The target, a Surface-adhesin protein E-like domain-containing protein from Betaproteobacteria: MLGLIAVLWLLFASPAYAEQWLQWAQDSDSSSWIDTDSVIERRNHVYYRYQWRYLKTQTSPDGDYDKRQTSAAVDCGAKRSASLKHQLWLQDKPVAELAGHDFITQNLAGTVHAVACLIAEQKKRGTALQLCQYQADINHPICGNTALIQH

The starting design, a 75-residue minibinder: QQQILLSILQQLLRVAQASGGGNPTPAKKFAKKLLEQYPSAATAEFVRLFFKYFFGIDDDDSDDFFARLRRLRRQ

The site centres on a target helix bearing Val115, Leu118 and Ile119, beside a strand bearing Leu22 and Trp24. The binder's first helix lays Leu9 and Leu13 across this hydrophobic patch. Its third helix adds Phe50, Tyr53 and Phe54, plus a salt bridge from Glu45 to the target's Arg125. All structures and outcomes here come from computation, not measurement.

## Design 1: positions 17 and 42

Swapping Gln17Asn and Ala42Glu into the binder improves the modelled interface. The shorter amide keeps its hydrogen bond to the backbone of target Trp24 but leaves Ala25, while binder Glu42 only grazes target Thr127. The binder shifts, settling its Leu6 against target Leu129, Gln130 and Leu131. Neither swap can be credited alone, and both carry forward in the best design so far.

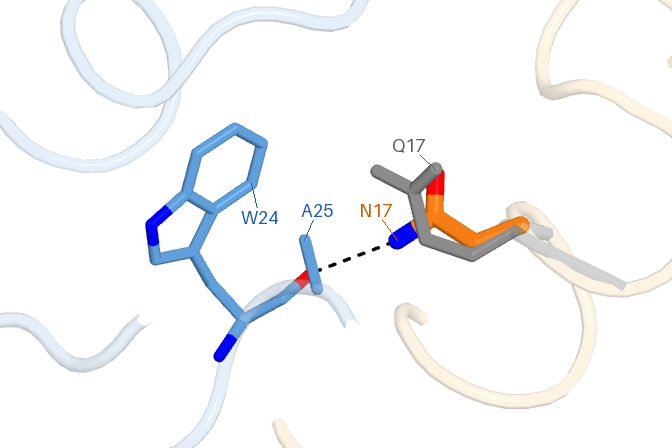
Gln17Asn by target Trp24 and Ala25, with the old side chain gray, the new one orange and target residues blue. Here and below, any dashes link polar atoms that lie close in one sampled model; the discussion ignores those that don't recur across predictions.

## Design 2: positions 6 and 50

Leu6Asn with Phe50Ile is predicted to bind far worse than the best design so far, and no reliable pose emerges. Binder Leu6 had touched target Gln20, Thr36 and the Leu129 loop, and binder Phe50 had covered target Leu118. Losing hydrophobic surface on two helices at once is a plausible cause.

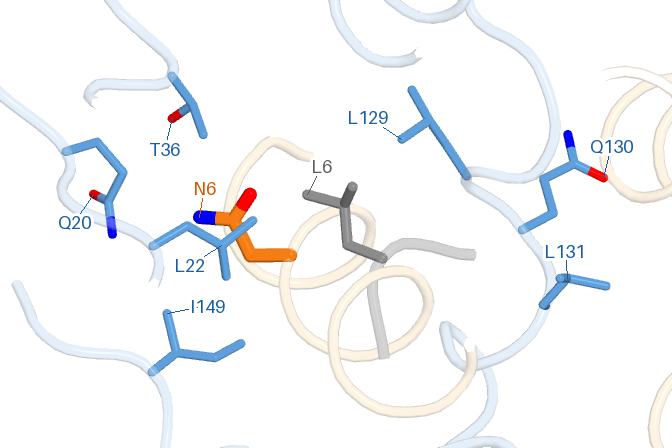
Leu6Asn near target Gln20, Thr36, Leu129 and Leu131.

## Design 3: positions 33 and 53

Lys33Asn and Tyr53Gln bring a large predicted loss, leaving the binder's placement uncertain. Its Lys33 has no lasting contact, so suspicion falls on Tyr53, whose ring lies against target Cys117, Leu118 and Glu121. Glutamine offers no such flat face.

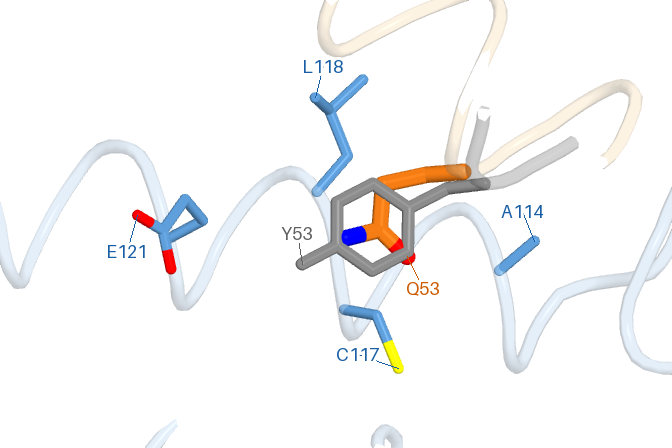
Tyr53Gln beside target Cys117, Leu118 and Glu121.

## Design 4: positions 13 and 34

With Leu13Ala and Leu34Lys, the modelled interface deteriorates sharply. Alanine still touches target Trp24 but no longer reaches Val115, probably leaving the patch underfilled. Binder position 34 has no steady target contact either way, although lysine there might disturb the binder's own packing.

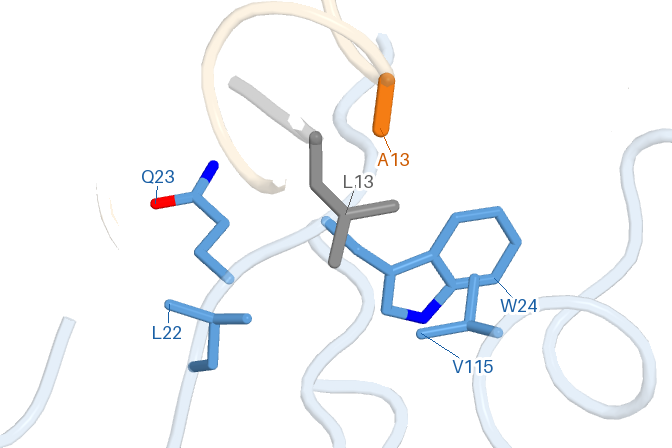
Leu13Ala facing target Trp24 and Val115.

## Design 5: positions 6 and 54

Leu6Glu plus Phe54Tyr is expected to hurt badly. Tyrosine preserves the phenylalanine's contacts with target Gly110 and Val115, whereas glutamate trades the leucine's broad packing for a hydrogen bond to target Thr36. The new charge looks the likelier culprit, though the added hydroxyl is not cleared.

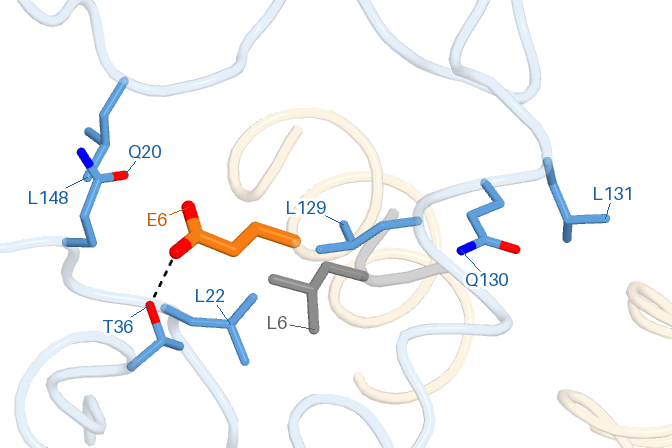
Leu6Glu near target Gln20, Thr36 and Leu129.

## Design 6: positions 2 and 38

Gln2Met and Tyr38Leu leave predicted binding about level, and neither is kept. Methionine gains packing against target Gln122 and Lys123, while leucine gives up a faint touch on target Pro141. Binder Leu6 also leaves the target's Leu129 loop, which suggests that this contact is replaceable.

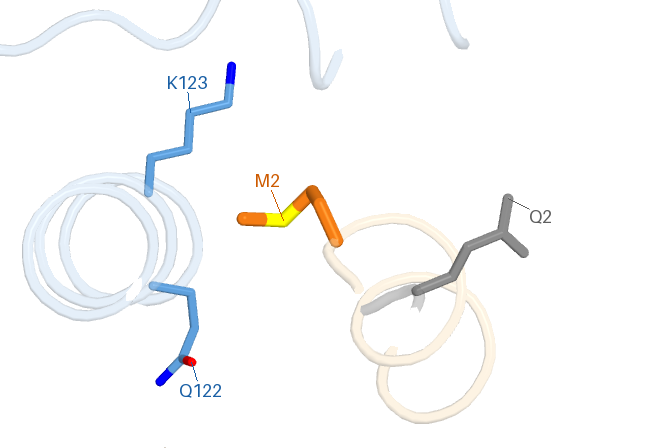
Gln2Met beside target Gln122 and Lys123.

## Design 7: positions 14 and 54

A large predicted loss follows Arg14Ser and Phe54Glu, with no dependable model of the complex. Binder Arg14 has no stable partner on the target, but Phe54 rests on target Gly110 and Val115 and makes a backbone hydrogen bond with that glycine. A carboxylate probably suits this nonpolar spot poorly.

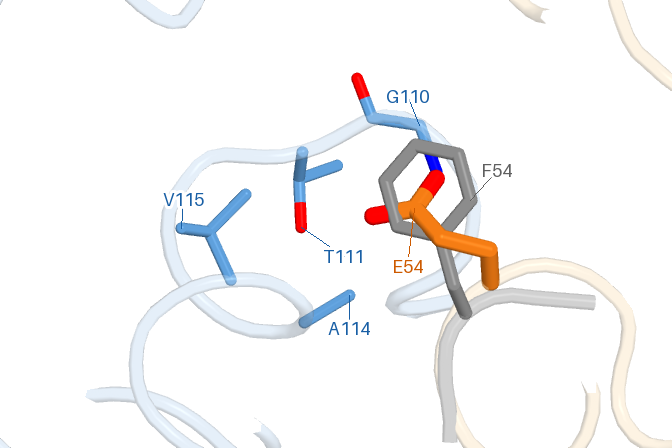
Phe54Glu near target Gly110 and Val115.

## Design 8: positions 9 and 37

The design carrying Leu9Phe and Gln37His is predicted to bind much worse. Phenylalanine adds target Val115 and Ile119 to the leucine's partners, Leu22 and Leu118, and histidine finds target Asp137 and His140. These gains do not explain the result. The ring may push the binder out of register, since its Ser7 loses a hydrogen bond to the backbone of target Cys132.

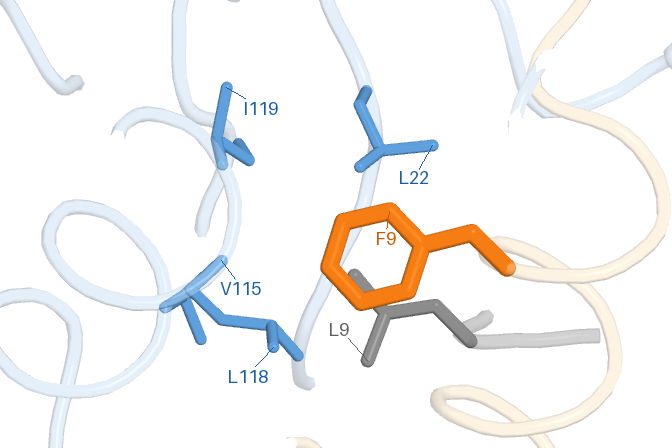
Leu9Phe among target Leu22, Val115, Leu118 and Ile119.

## Design 9: positions 4 and 46

Ile4Leu and Phe46Thr make the modelled interface deteriorate steeply. Binder position 4 loses its hold on target His140. Threonine merely brushes target Gln122, where phenylalanine had covered both that residue and Leu118. Each swap removes packing, so either could be responsible.

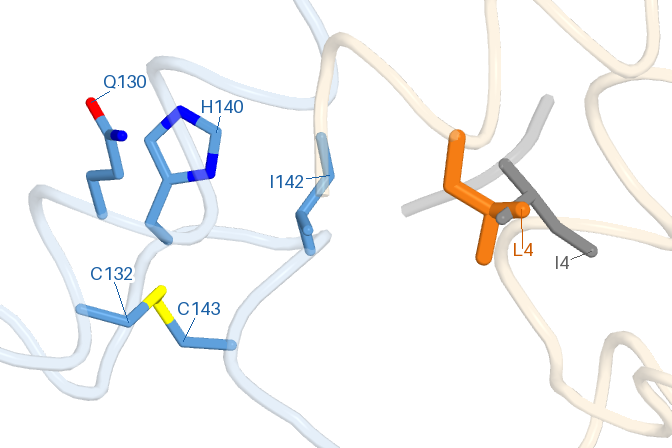
Ile4Leu near target Cys132, His140 and Ile142.

## Design 10: positions 30 and 46

Phe30Ile with Phe46Tyr makes little predicted difference, so the best design so far stands. Binder position 30 stays off the interface. Tyrosine retains packing on target Leu118 and Gln122, adds Glu121 and hydrogen-bonds to the Leu118 backbone. Either aromatic ring seems acceptable here.

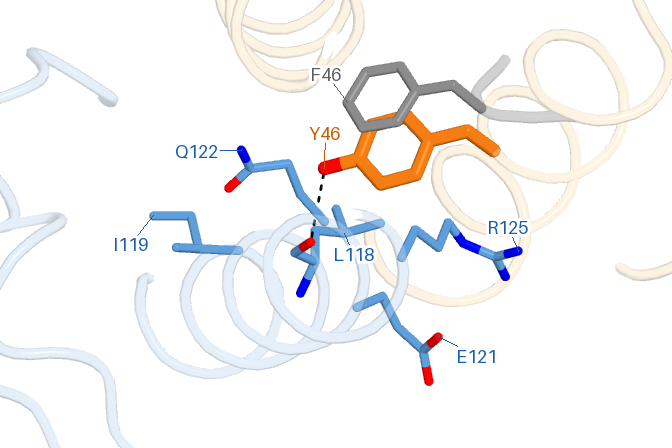
Phe46Tyr alongside target Leu118, Glu121 and Gln122.

## Design 11: positions 10 and 45

Gln10Asn and Glu45Asp are expected to hurt. Each shortens a side chain by one carbon. Asparagine still meets target Leu22, and aspartate keeps the salt bridge to target Arg125 but stops packing against it. Reach may therefore matter as well as charge.

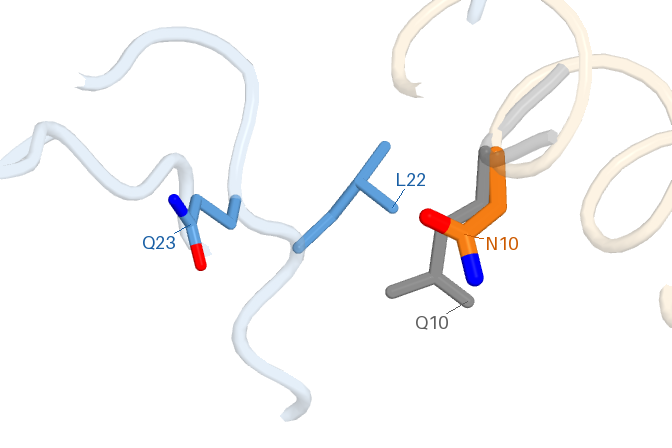
Gln10Asn beside target Leu22 and Gln23.

## Design 12: positions 9 and 10

Pairing Leu9Val with Gln10Asn gives a large predicted loss and no trustworthy pose. The asparagine also appears in the previous, milder loss, which points toward valine. Shorter and less comfortable in a helix, it may fail to bridge target Leu22 and Leu118 as leucine does.

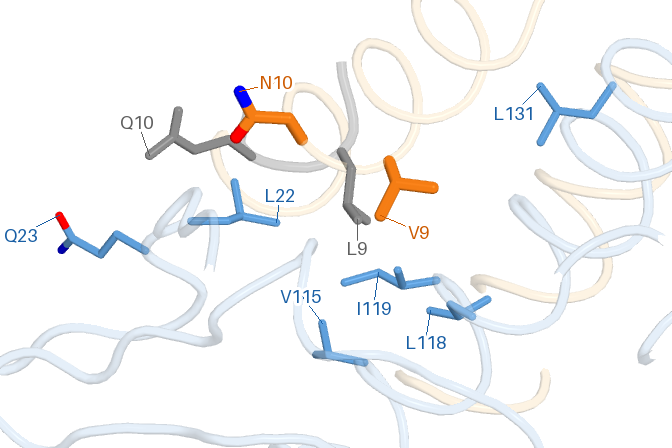
Leu9Val and Gln10Asn near target Leu22, Gln23 and Leu118.

## Design 13: positions 4 and 8

After Ile4Glu and Ile8Leu, the binder is predicted to bind far worse. Its two isoleucines had rested on target His140 and Ile142, respectively, and neither replacement holds a contact. Side-chain shape may count along this loop, since even leucine loses touch.

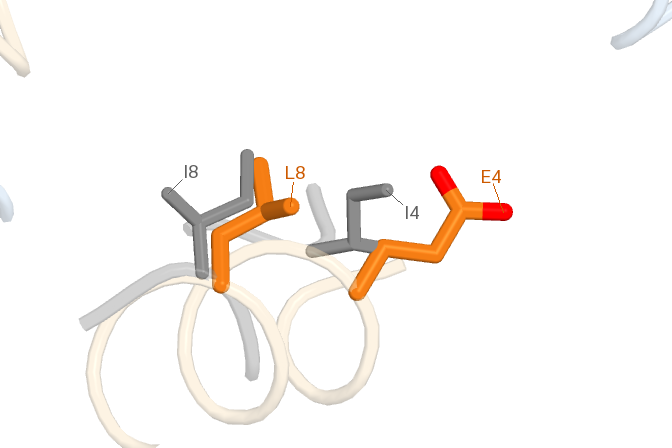
Ile4Glu and Ile8Leu, with no target residue near enough to draw.

## Design 14: positions 4 and 54

Ile4Met and Phe54Ser are expected to hurt greatly, and the binder cannot be placed with confidence. Serine is probably too small and polar to replace the ring against target Gly110 and Val115. Methionine may also disturb the contact with target His140.

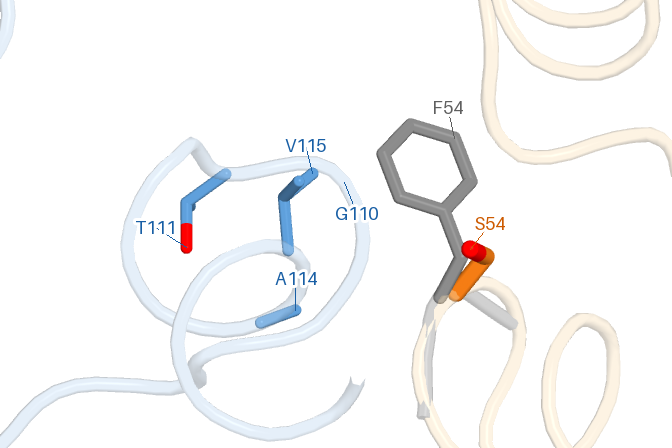
Phe54Ser near target Gly110 and Val115.

## Design 15: positions 2 and 9

Gln2Arg with Leu9Phe produces a heavy predicted loss, without a credible pose. Binder Gln2 only skims target Gln130, whereas binder Leu9 sits centrally on target Leu22 and Leu118. This second loss with phenylalanine suggests that the ring is too bulky, although neither design tests it alone.

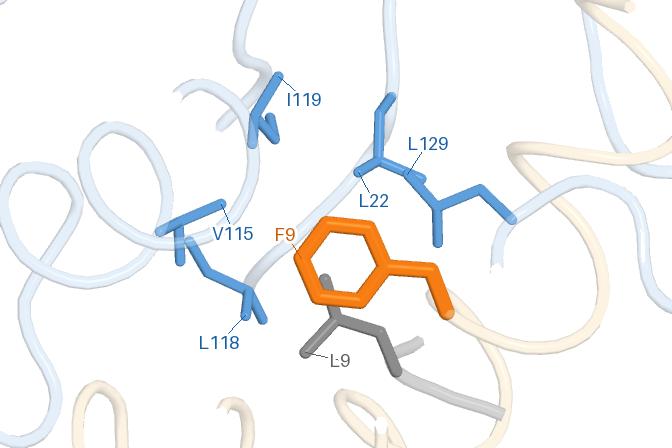
Leu9Phe near target Leu22, Leu118 and Ile119.

## Design 16: positions 2 and 54

Gln2Ser and Phe54Asn are predicted to make binding much worse, and the pose is again unresolved. Binder position 2 is peripheral, so the likelier cause is removing the ring from target Gly110 and Val115, as with glutamate and serine.

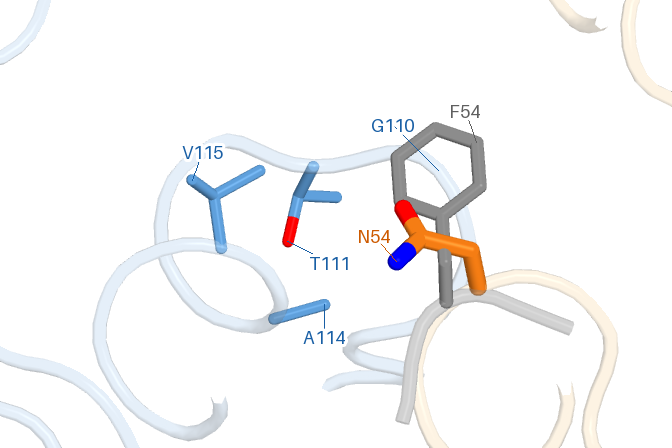
Phe54Asn near target Gly110 and Val115.

## Design 17: positions 6 and 13

Leu6Tyr and Leu13Phe deliver a predicted gain, and both are kept. Tyrosine retains target Gln20 and Thr36 and exchanges the Leu129 loop for Leu22 and Ile119. Phenylalanine keeps target Trp24 and Val115 and extends to Leu118. As the pose adjusts, binder Ile4 and Ile8 meet target Leu131, while binder Leu9 leaves target Leu22. The rings plausibly fill the hydrophobic patch more completely, but their contributions cannot be separated.

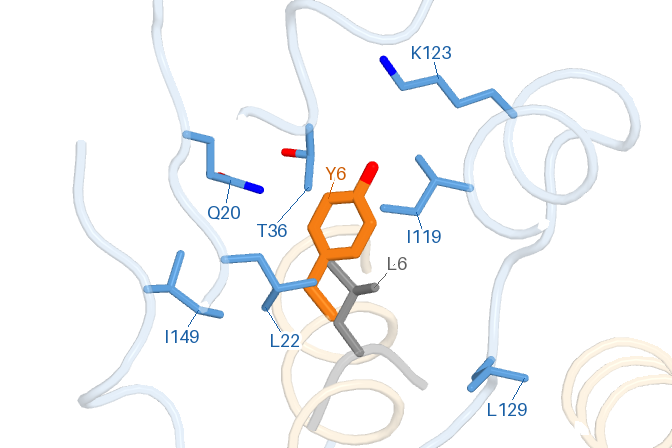
Leu6Tyr among target Gln20, Leu22, Thr36 and Ile119.

## What the target wants

Design 17 is the best overall. It carries Leu6Tyr, Leu13Phe, Gln17Asn and Ala42Glu, has a confidently modelled interface and is predicted to bind far better than the start.

Its sequence: QQQILYSILQQLFRVANASGGGNPTPAKKFAKKLLEQYPSAETAEFVRLFFKYFFGIDDDDSDDFFARLRRLRRQ

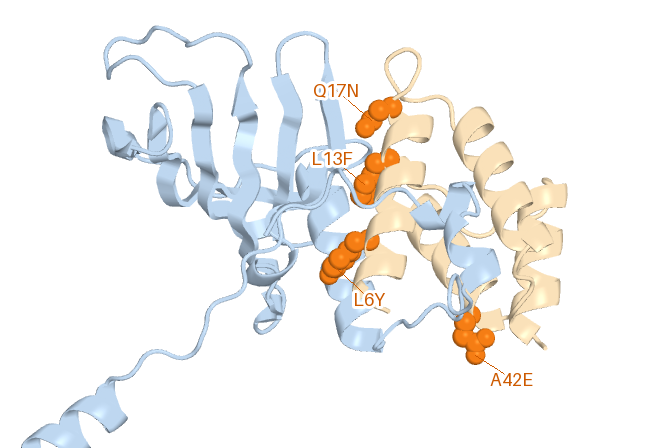
The final complex, with the target pale blue, the binder pale orange and side chains that differ from the start as orange spheres.

The swaps all come in pairs, so preferences at single positions are inferences. On the binder's first helix, the predictions favor large, mostly nonpolar side chains over the target's hydrophobic patch: tyrosine at 6 and phenylalanine at 13, with leucine at 9 between them. They also favor isoleucines at 4 and 8, against the target loops bearing Leu131 and Ile142. Nearby, binder Gln10 and Asn17 supply hydrogen bonds to the backbone of the target strand.

On the third helix, the predictions favor aromatic rings at 46, 50, 53 and 54, running from target Gln122 past Leu118 to Gly110, and glutamate at 45 opposite target Arg125. They argue against small or polar replacements for those rings, asparagine or glutamate at 6, alanine at 13, and either valine or phenylalanine at 9. Extra contacts alone do not ensure a predicted gain, because added bulk seems to help only where the site has room for it.